# Antibody edits against an Oxalobacter NlpC/P60 protein

The surface of interest on this Oxalobacter NlpC/P60 domain-containing protein is made of helices near the start of the chain, the adjoining loops and a little strand. The binder is an antibody Fv. All structures and binding effects here are model predictions, and none has been measured.

Target sequence: MTPAQITEYIGMPWVSGEWDCWAFFRHCQATYYGRDVPAVDVDALDLRQVITTMETHDERSNWFEVTDPKDGDAVLMQRNRYPSHIGMWVNVDGGKVLHCAQGMGVVCQTRQALALDGWGLMTFWHHR

Starting antibody: VH: QVQLQQSGPELVRPGASVKMSCKASGYTFTLHIMHWVKQRPGQALEWIGMILPRIGKTTLNQKFRGKATLNVDKSSNTAYMQLSSLTSEDSAVYYCARRDGGFKYWGQGTTLTVSS VL: DIQMTQSPASLSASVGETVTITCRASENVDNRLTWYQQKQGKSPQLLVYNANNLAEGVPSRFSGSGSGTQFSLKINSLQPEDFGGYFCQHIVSYPFTFGGGTKLEVK

Co-folded model of the target and the binder:
């Protein structure tokens, strides 16, 4: 995604089940990267279901973990023992995470800002 | 070159509905958000809402909920706005617009006149 | 909702003068402030985005400044084509709201 395309989404509100972190991630992947990431029937207020569904879905085999994220890579984030939030790595200002979060809507944040919000542990995933 | 071509002027009676269009060209329609803006003479512009053309998701300014309905036809690269239960307060020029930094691309506007 | 207060509402000036229009946001909008020019009967035209970036094709006599809640548009050495309407807008969060406008008239 380009900086201009990213800024079009800033200010868009988070809506449980309609425009949550997963729905926004899927939209960006399909629209800008041609990747059809399957819908997951997940309660955005119960993010453990997100983790369980993601780990057992056939789509999971299309992604592999990397240490150096690139534009369009998935960013799994966690506050506790398991990932409960997802964003996308974008090549803006040396790298940022584009995501849709409850209470903030669509935002583009540095790793440092995400750590201050309690998302200090991240893993990065590249699409085959 | 990016162009947004809007439908022509409308003259309608109070209580009716109207549907206006915004045809996009010069870019990939499904990759960009479409916005709608209202302008009444002597008043500030008002953001009505937006639509994501690829999936049909809309977000409306609370002021226009129940008044405006946004749709698209992806096959014709056209965005639509319907205004219902028209009153004289709805008489205005209506614009479609697209962001590139700010709202860089604007349609020419559709003038709506609601008269009894 | 974030309210935008624009001043002055009307301004008279002569060709060659320098004018400044101000815009105040009711809460922090960072640098997400845009400026538009609108000639009578025409669509708005983007002048400035992100507070101080000139849009493509905008003359260098236009400049934007400010951050947070206080913003200005400055027009150096006014030209005949600069007379018309000017609006600010924030684009930090929905709804995107506009200032009340400034009508710049020839003296």

Numbering runs sequentially along each chain. Antibody residues are marked heavy or light, and other residues belong to the target. Each mutant is made from, and compared with, the working design, the best so far. The starting antibody has no reliably modelled pose, so its contacts are unknown.

## 1. Heavy 33, light 93

This mutant changes heavy I to Y at position 33 (CDR-H1) and light S to Y at position 93 (CDR-L3). Does it lose predicted affinity?

Yes, predicted affinity falls. The two added rings yield no dependable pose, so there are no contacts to explain why.

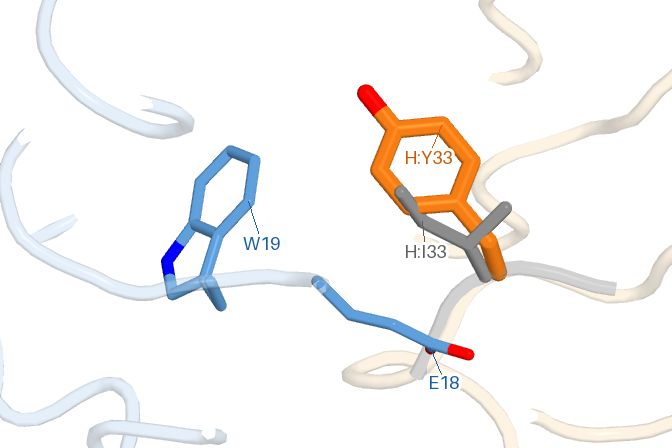
Heavy I to Y at position 33 near target E18 and W19, with the old binder laid onto the new pose; old side chains are gray, new ones orange and target residues blue. Each close-up shows one of several predicted models, with close polar atoms joined by dashes; the discussion ignores those that don't recur across predictions.

## 2. Heavy 31 and 99, light 93

The edits are heavy L to F at position 31 (CDR-H1), heavy R to K at position 99 (CDR-H3) and light S to T at position 93. Are they predicted to be favourable or unfavourable for binding?

Unfavourable, in the model. Each roughly preserves the side chain's character, and the pose stays uncertain.

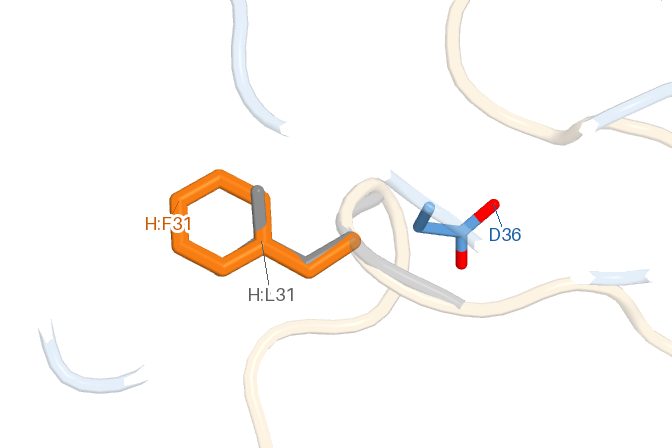
Heavy L to F at position 31 near target D36, with the old binder laid onto the new pose.

## 3. Heavy 30 and 54

Heavy T to H at position 30 (CDR-H1) comes with heavy R to Y at position 54 (CDR-H2). Would this mutant be expected to bind less well than the working design?

Yes, it is predicted to bind less well. It gains rings and loses a positive charge, without finding a clear placement.

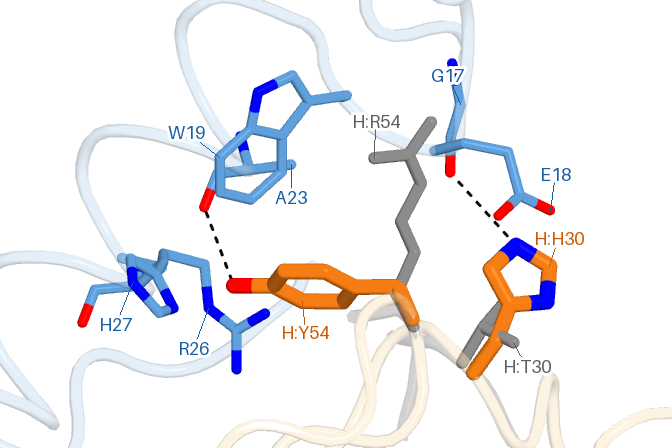
Heavy R to Y at position 54 and T to H at position 30 near target E18, W19, R26 and H27, with the old binder laid onto the new pose.

## 4. Heavy 28, 54 and 100

The heavy chain takes T to D at position 28 (CDR-H1), R to G at position 54 and D to V at position 100 (CDR-H3). Should you prioritize making this mutant?

No, predicted binding falls. Charge shifts in all three heavy loops, but the cause cannot be traced without a trustworthy pose.

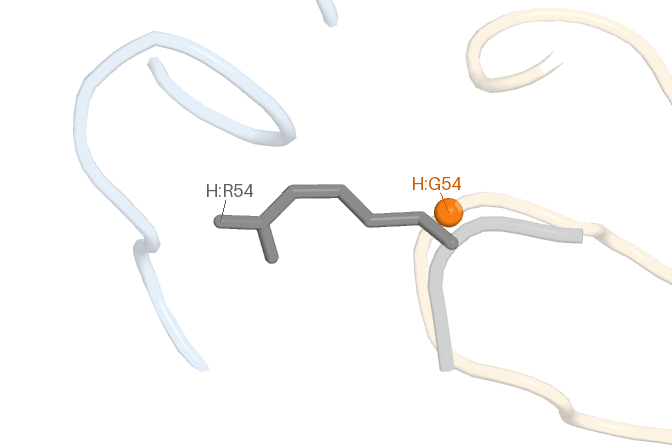
Heavy R to G at position 54, with the old binder laid onto the new pose and no target residue close enough to draw.

## 5. Heavy 32, light 94

This mutant has heavy H to G at position 32 (CDR-H1) and light Y to W at position 94 (CDR-L3). Is predicted affinity lost?

Yes, it drops in the model. One ring disappears and another grows, and the placement remains unresolved.

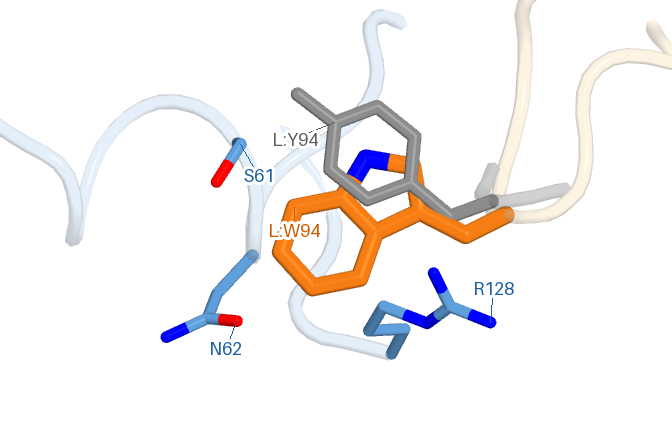
Light Y to W at position 94 near target S61, N62 and R128, with the old binder laid onto the new pose.

## 6. Light 93 and 94

CDR-L3 takes light S to T at position 93 and Y to I at position 94. Is the pair favourable or unfavourable for predicted binding?

The prediction is unfavourable. These branched side chains bring no settled interface to interpret.

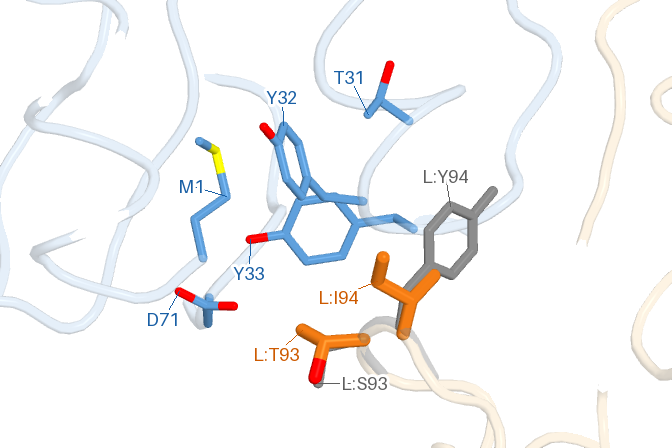
Light Y to I at position 94 and S to T at position 93 near target T31, Y32 and Y33, with the old binder laid onto the new pose.

## 7. Light 96

Light F to Y at position 96 adds a hydroxyl in CDR-L3. Would the mutant bind less well in the model?

Yes, predicted binding weakens. The hydroxyl is the only difference, but the uncertain pose offers no explanation.

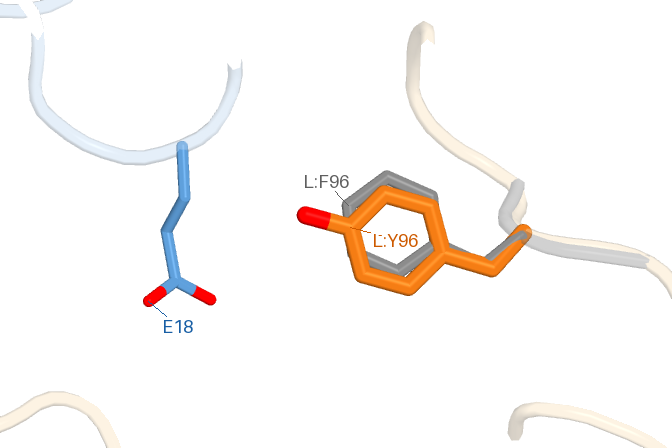
Light F to Y at position 96 near target E18, with the old binder laid onto the new pose.

## 8. Light 92 and 93

The edits, both in CDR-L3, are light V to I at position 92 and S to F at position 93. Does this mutant deserve priority?

Yes, predicted binding rises sharply, and it becomes the working design. A well-defined pose appears, with light F93 resting on G11 and light I92 grazing I10 and G11. Glycine leaves its backbone accessible, which may suit a flat ring, although neither edit is tested alone.

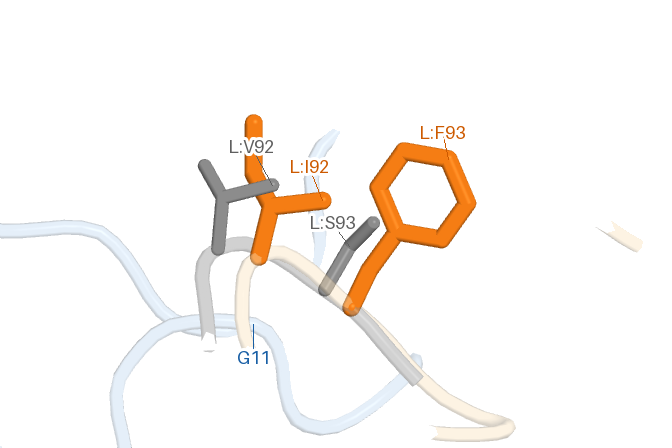
Light V to I at position 92 and S to F at position 93 beside target G11.

## 9. Heavy 30 and 32

This mutant changes heavy T to A at position 30 and H to F at position 32. Heavy T30 brushes T31, while heavy H32 lies against E8 and hydrogen-bonds to it. Does predicted affinity suffer?

Yes, it falls steeply, and the pose becomes unreliable. Phenylalanine cannot replace histidine's hydrogen bond to the acidic E8, a plausible cause, though the alanine may contribute.

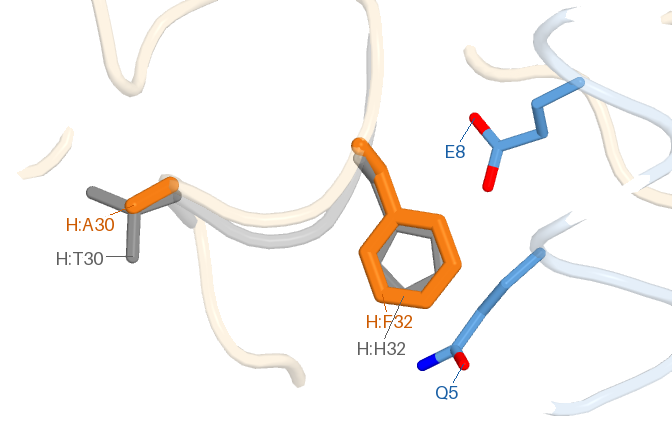
Heavy H to F at position 32 and T to A at position 30 near target Q5 and E8, with the mutant laid onto the earlier pose.

## 10. Light 92 and 94

Light I to L at position 92 accompanies light Y to F at position 94. Light I92 skims I10 and G11, and light Y94 sits against M12 and P13. Is the predicted effect favourable or unfavourable?

Strongly unfavourable: the model can no longer place the antibody with confidence. Altered branching or the missing hydroxyl might unsettle CDR-L3, but this mutant cannot separate them.

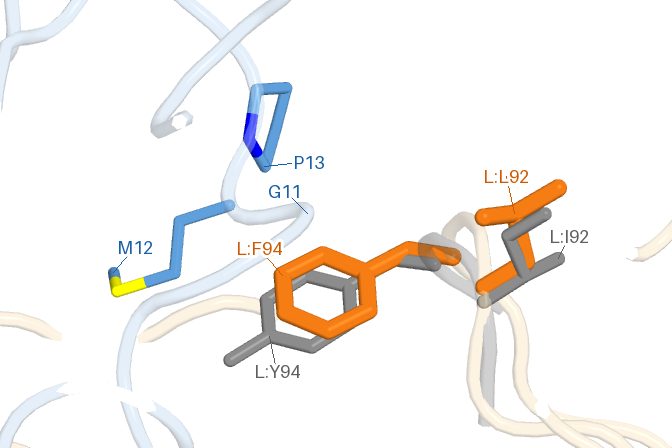
Light Y to F at position 94 and I to L at position 92 near target G11, M12 and P13.

## 11. Heavy 101

The edit is heavy G to F at position 101, a CDR-H3 site with no consistent target contact. Would you expect weaker binding?

No, predicted binding is far stronger, and the edit joins the working design. Heavy F101 covers P3, A4 and T7. These small helical residues probably offer a nonpolar shelf that a ring can reach and glycine cannot.

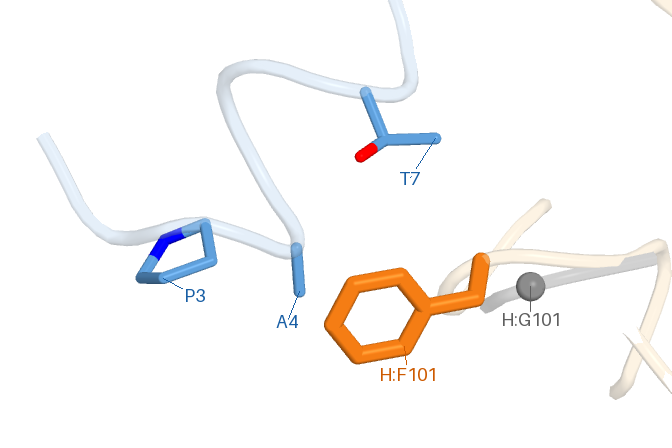
Heavy G to F at position 101 beside target P3, A4 and T7.

## 12. Heavy 57, light 32 and 91

The edits are heavy K to L at position 57 (CDR-H2), light R to L at position 32 (CDR-L1) and light I to L at position 91 (CDR-L3). Heavy K57 forms a salt bridge with E18 and leans on W19. Light R32 grazes T7 and I10, while light I91 makes no lasting contact. Is this mutant worth prioritizing?

Yes, predicted binding rises, and all three edits enter the working design. Heavy L57 lies against E18 and W19, and both new light leucines brush I10. Heavy R99 gains a hydrogen bond to the I10 backbone and light Y94 settles against G11, while heavy L31 and I33 give up some contacts. Nonpolar contact may outweigh the lost salt bridge, but the credit belongs to the set.

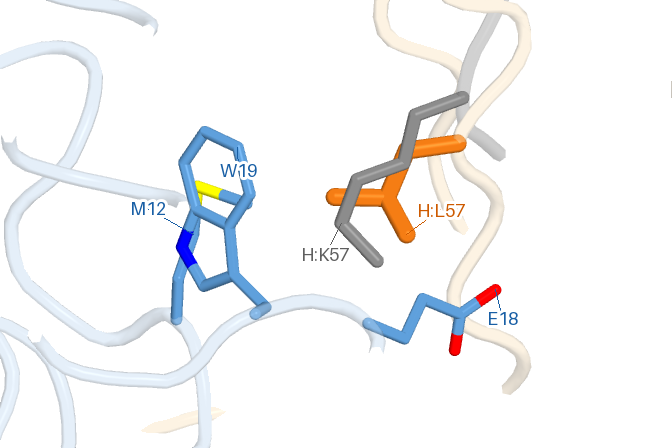
Heavy K to L at position 57 near target M12, E18 and W19.

## 13. Heavy 104, light 93 and 94

This mutant has heavy K to A at position 104 (CDR-H3), light F to R at position 93 and light Y to F at position 94. Heavy K104 has no regular target contact, and light F93 now only grazes G11 and M104. Light Y94 covers G11, M12 and P13, with a backbone-to-backbone hydrogen bond to G11. Does the mutant lose predicted affinity?

No, predicted affinity is about the same, and the working design stands. Heavy A104 stays out of contact, light R93 skims G11, and light F94 keeps the tyrosine's contacts. The hydroxyl seems dispensable here, which casts suspicion on light L92 in mutant 10, albeit in a different background.

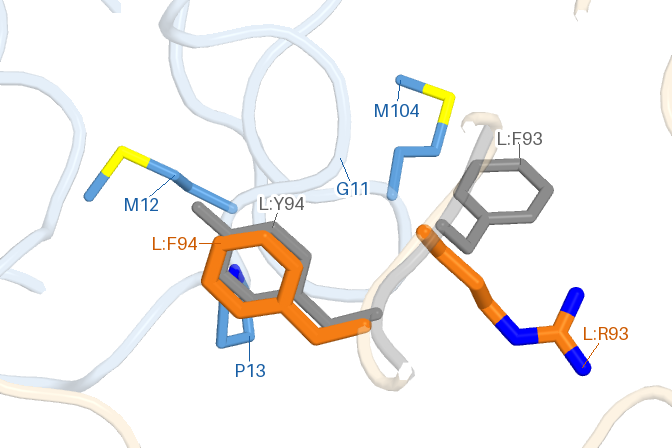
Light Y to F at position 94 and F to R at position 93 near target G11, M12, P13 and M104.

## 14. Heavy 54 and 100, light 94

The edits are heavy R to G at position 54, heavy D to E at position 100 and light Y to F at position 94. Heavy R54 rests on T31 and hydrogen-bonds to it, heavy D100 brushes A4, and light Y94 holds the G11 to P13 stretch. Is the set favourable or unfavourable in the model?

Neither; it looks neutral and is not kept. Heavy G54 loses T31, while heavy E100 and light F94 preserve their predecessors' contacts. Heavy L52 leaves W19 and H27, heavy I33 trades Y9 for E8, and heavy L57 gains M12. The arginine's bond appears expendable, perhaps because these shifts compensate.

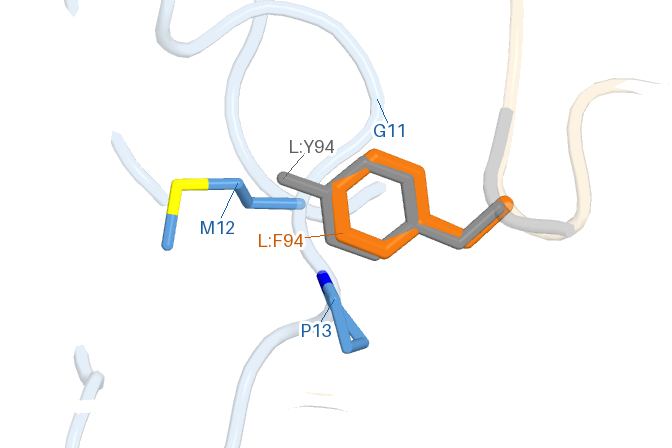
Light Y to F at position 94 beside target G11, M12 and P13.

## 15. Heavy 31 and 52, light 96

This mutant carries heavy L to D at position 31, heavy L to Y at position 52 (CDR-H2) and light F to H at position 96. Heavy L31 skims E8, T31 and Y32, heavy L52 nestles against Y9, W19 and H27, and light F96 grazes I10. Would it be predicted to bind less well?

Yes, modelled binding weakens, so the working design stays. Heavy Y52 hydrogen-bonds to Y9 and H27 but leaves W19, and heavy R54 loses T31. Light H96 still grazes I10, while heavy D31 brushes only E8. Repulsion between those acids, or added polarity at nonpolar sites, could outweigh the new bonds.

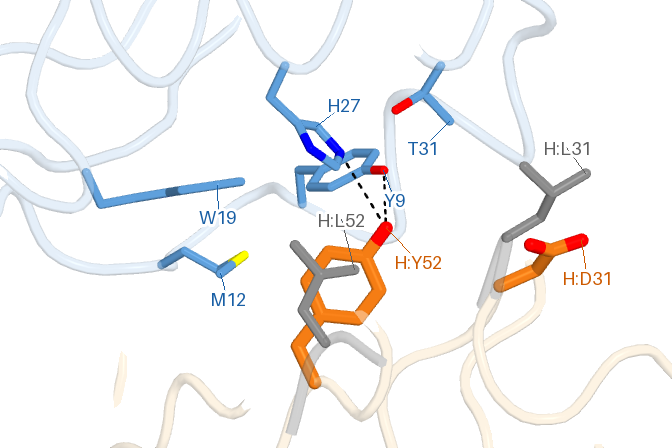
Heavy L to Y at position 52 and L to D at position 31 near target Y9, M12, W19, H27 and T31.

## 16. Heavy 100

Heavy D to E at position 100 lengthens an acid that just reaches A4. Should this mutant have priority?

There is no particular reason; predicted binding is essentially unchanged, and the edit is not kept. Heavy E100 makes the same slight contact, probably too peripheral for length to matter.

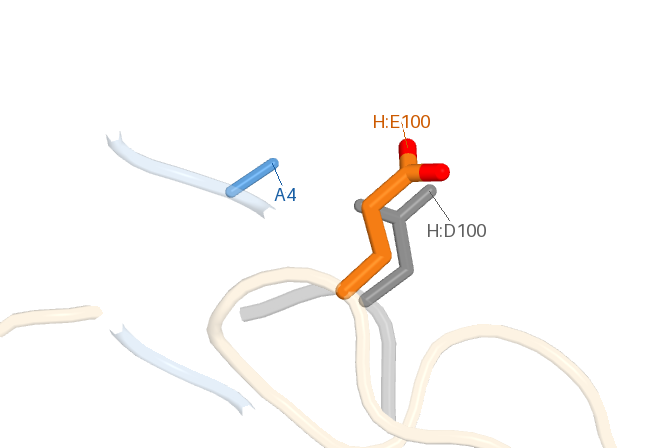
Heavy D to E at position 100 beside target A4.

## The best design

Mutant 12 is the overall best, with a confidently modelled interface and far better predicted binding than the start. It combines the edits of mutants 8, 11 and 12.

Final antibody: VH: QVQLQQSGPELVRPGASVKMSCKASGYTFTLHIMHWVKQRPGQALEWIGMILPRIGLTTLNQKFRGKATLNVDKSSNTAYMQLSSLTSEDSAVYYCARRDFGFKYWGQGTTLTVSS VL: DIQMTQSPASLSASVGETVTITCRASENVDNLLTWYQQKQGKSPQLLVYNANNLAEGVPSRFSGSGSGTQFSLKINSLQPEDFGGYFCQHLIFYPFTFGGGTKLEVK

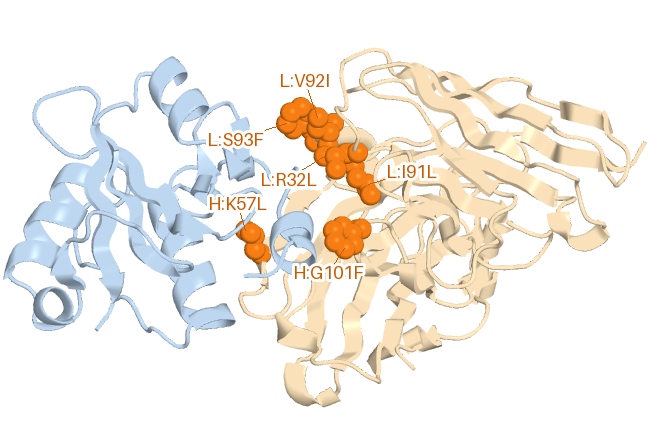
The final complex, with the target pale blue, the binder pale orange and side chains that differ from the start as orange spheres.

## What this target wants

The predictions favour a large nonpolar ring at heavy 101 over P3, A4 and T7, the only gain traced to a single edit. They also favour a ring at light 94, tyrosine or phenylalanine, along G11 to P13, with its backbone bonded to G11. Light I92 and F93 establish the pose together, although position 93 later tolerates arginine.

Polar anchors in the model come from heavy H32 and the heavy I33 backbone, which bond to E8, and from heavy R99, which bonds to the T7 and I10 backbones. Aliphatic side chains at heavy 52, 55 and 57 suit the patch around W19, while heavy M50 and T59 meet M12 and P13. Heavy 54, 100 and 104 look more forgiving.

On these predictions, avoid removing heavy H32, swapping light I92 for leucine, or making heavy 31, heavy 52 and light 96 more polar together. Each warning rests on combined edits, so the individual culprits remain uncertain.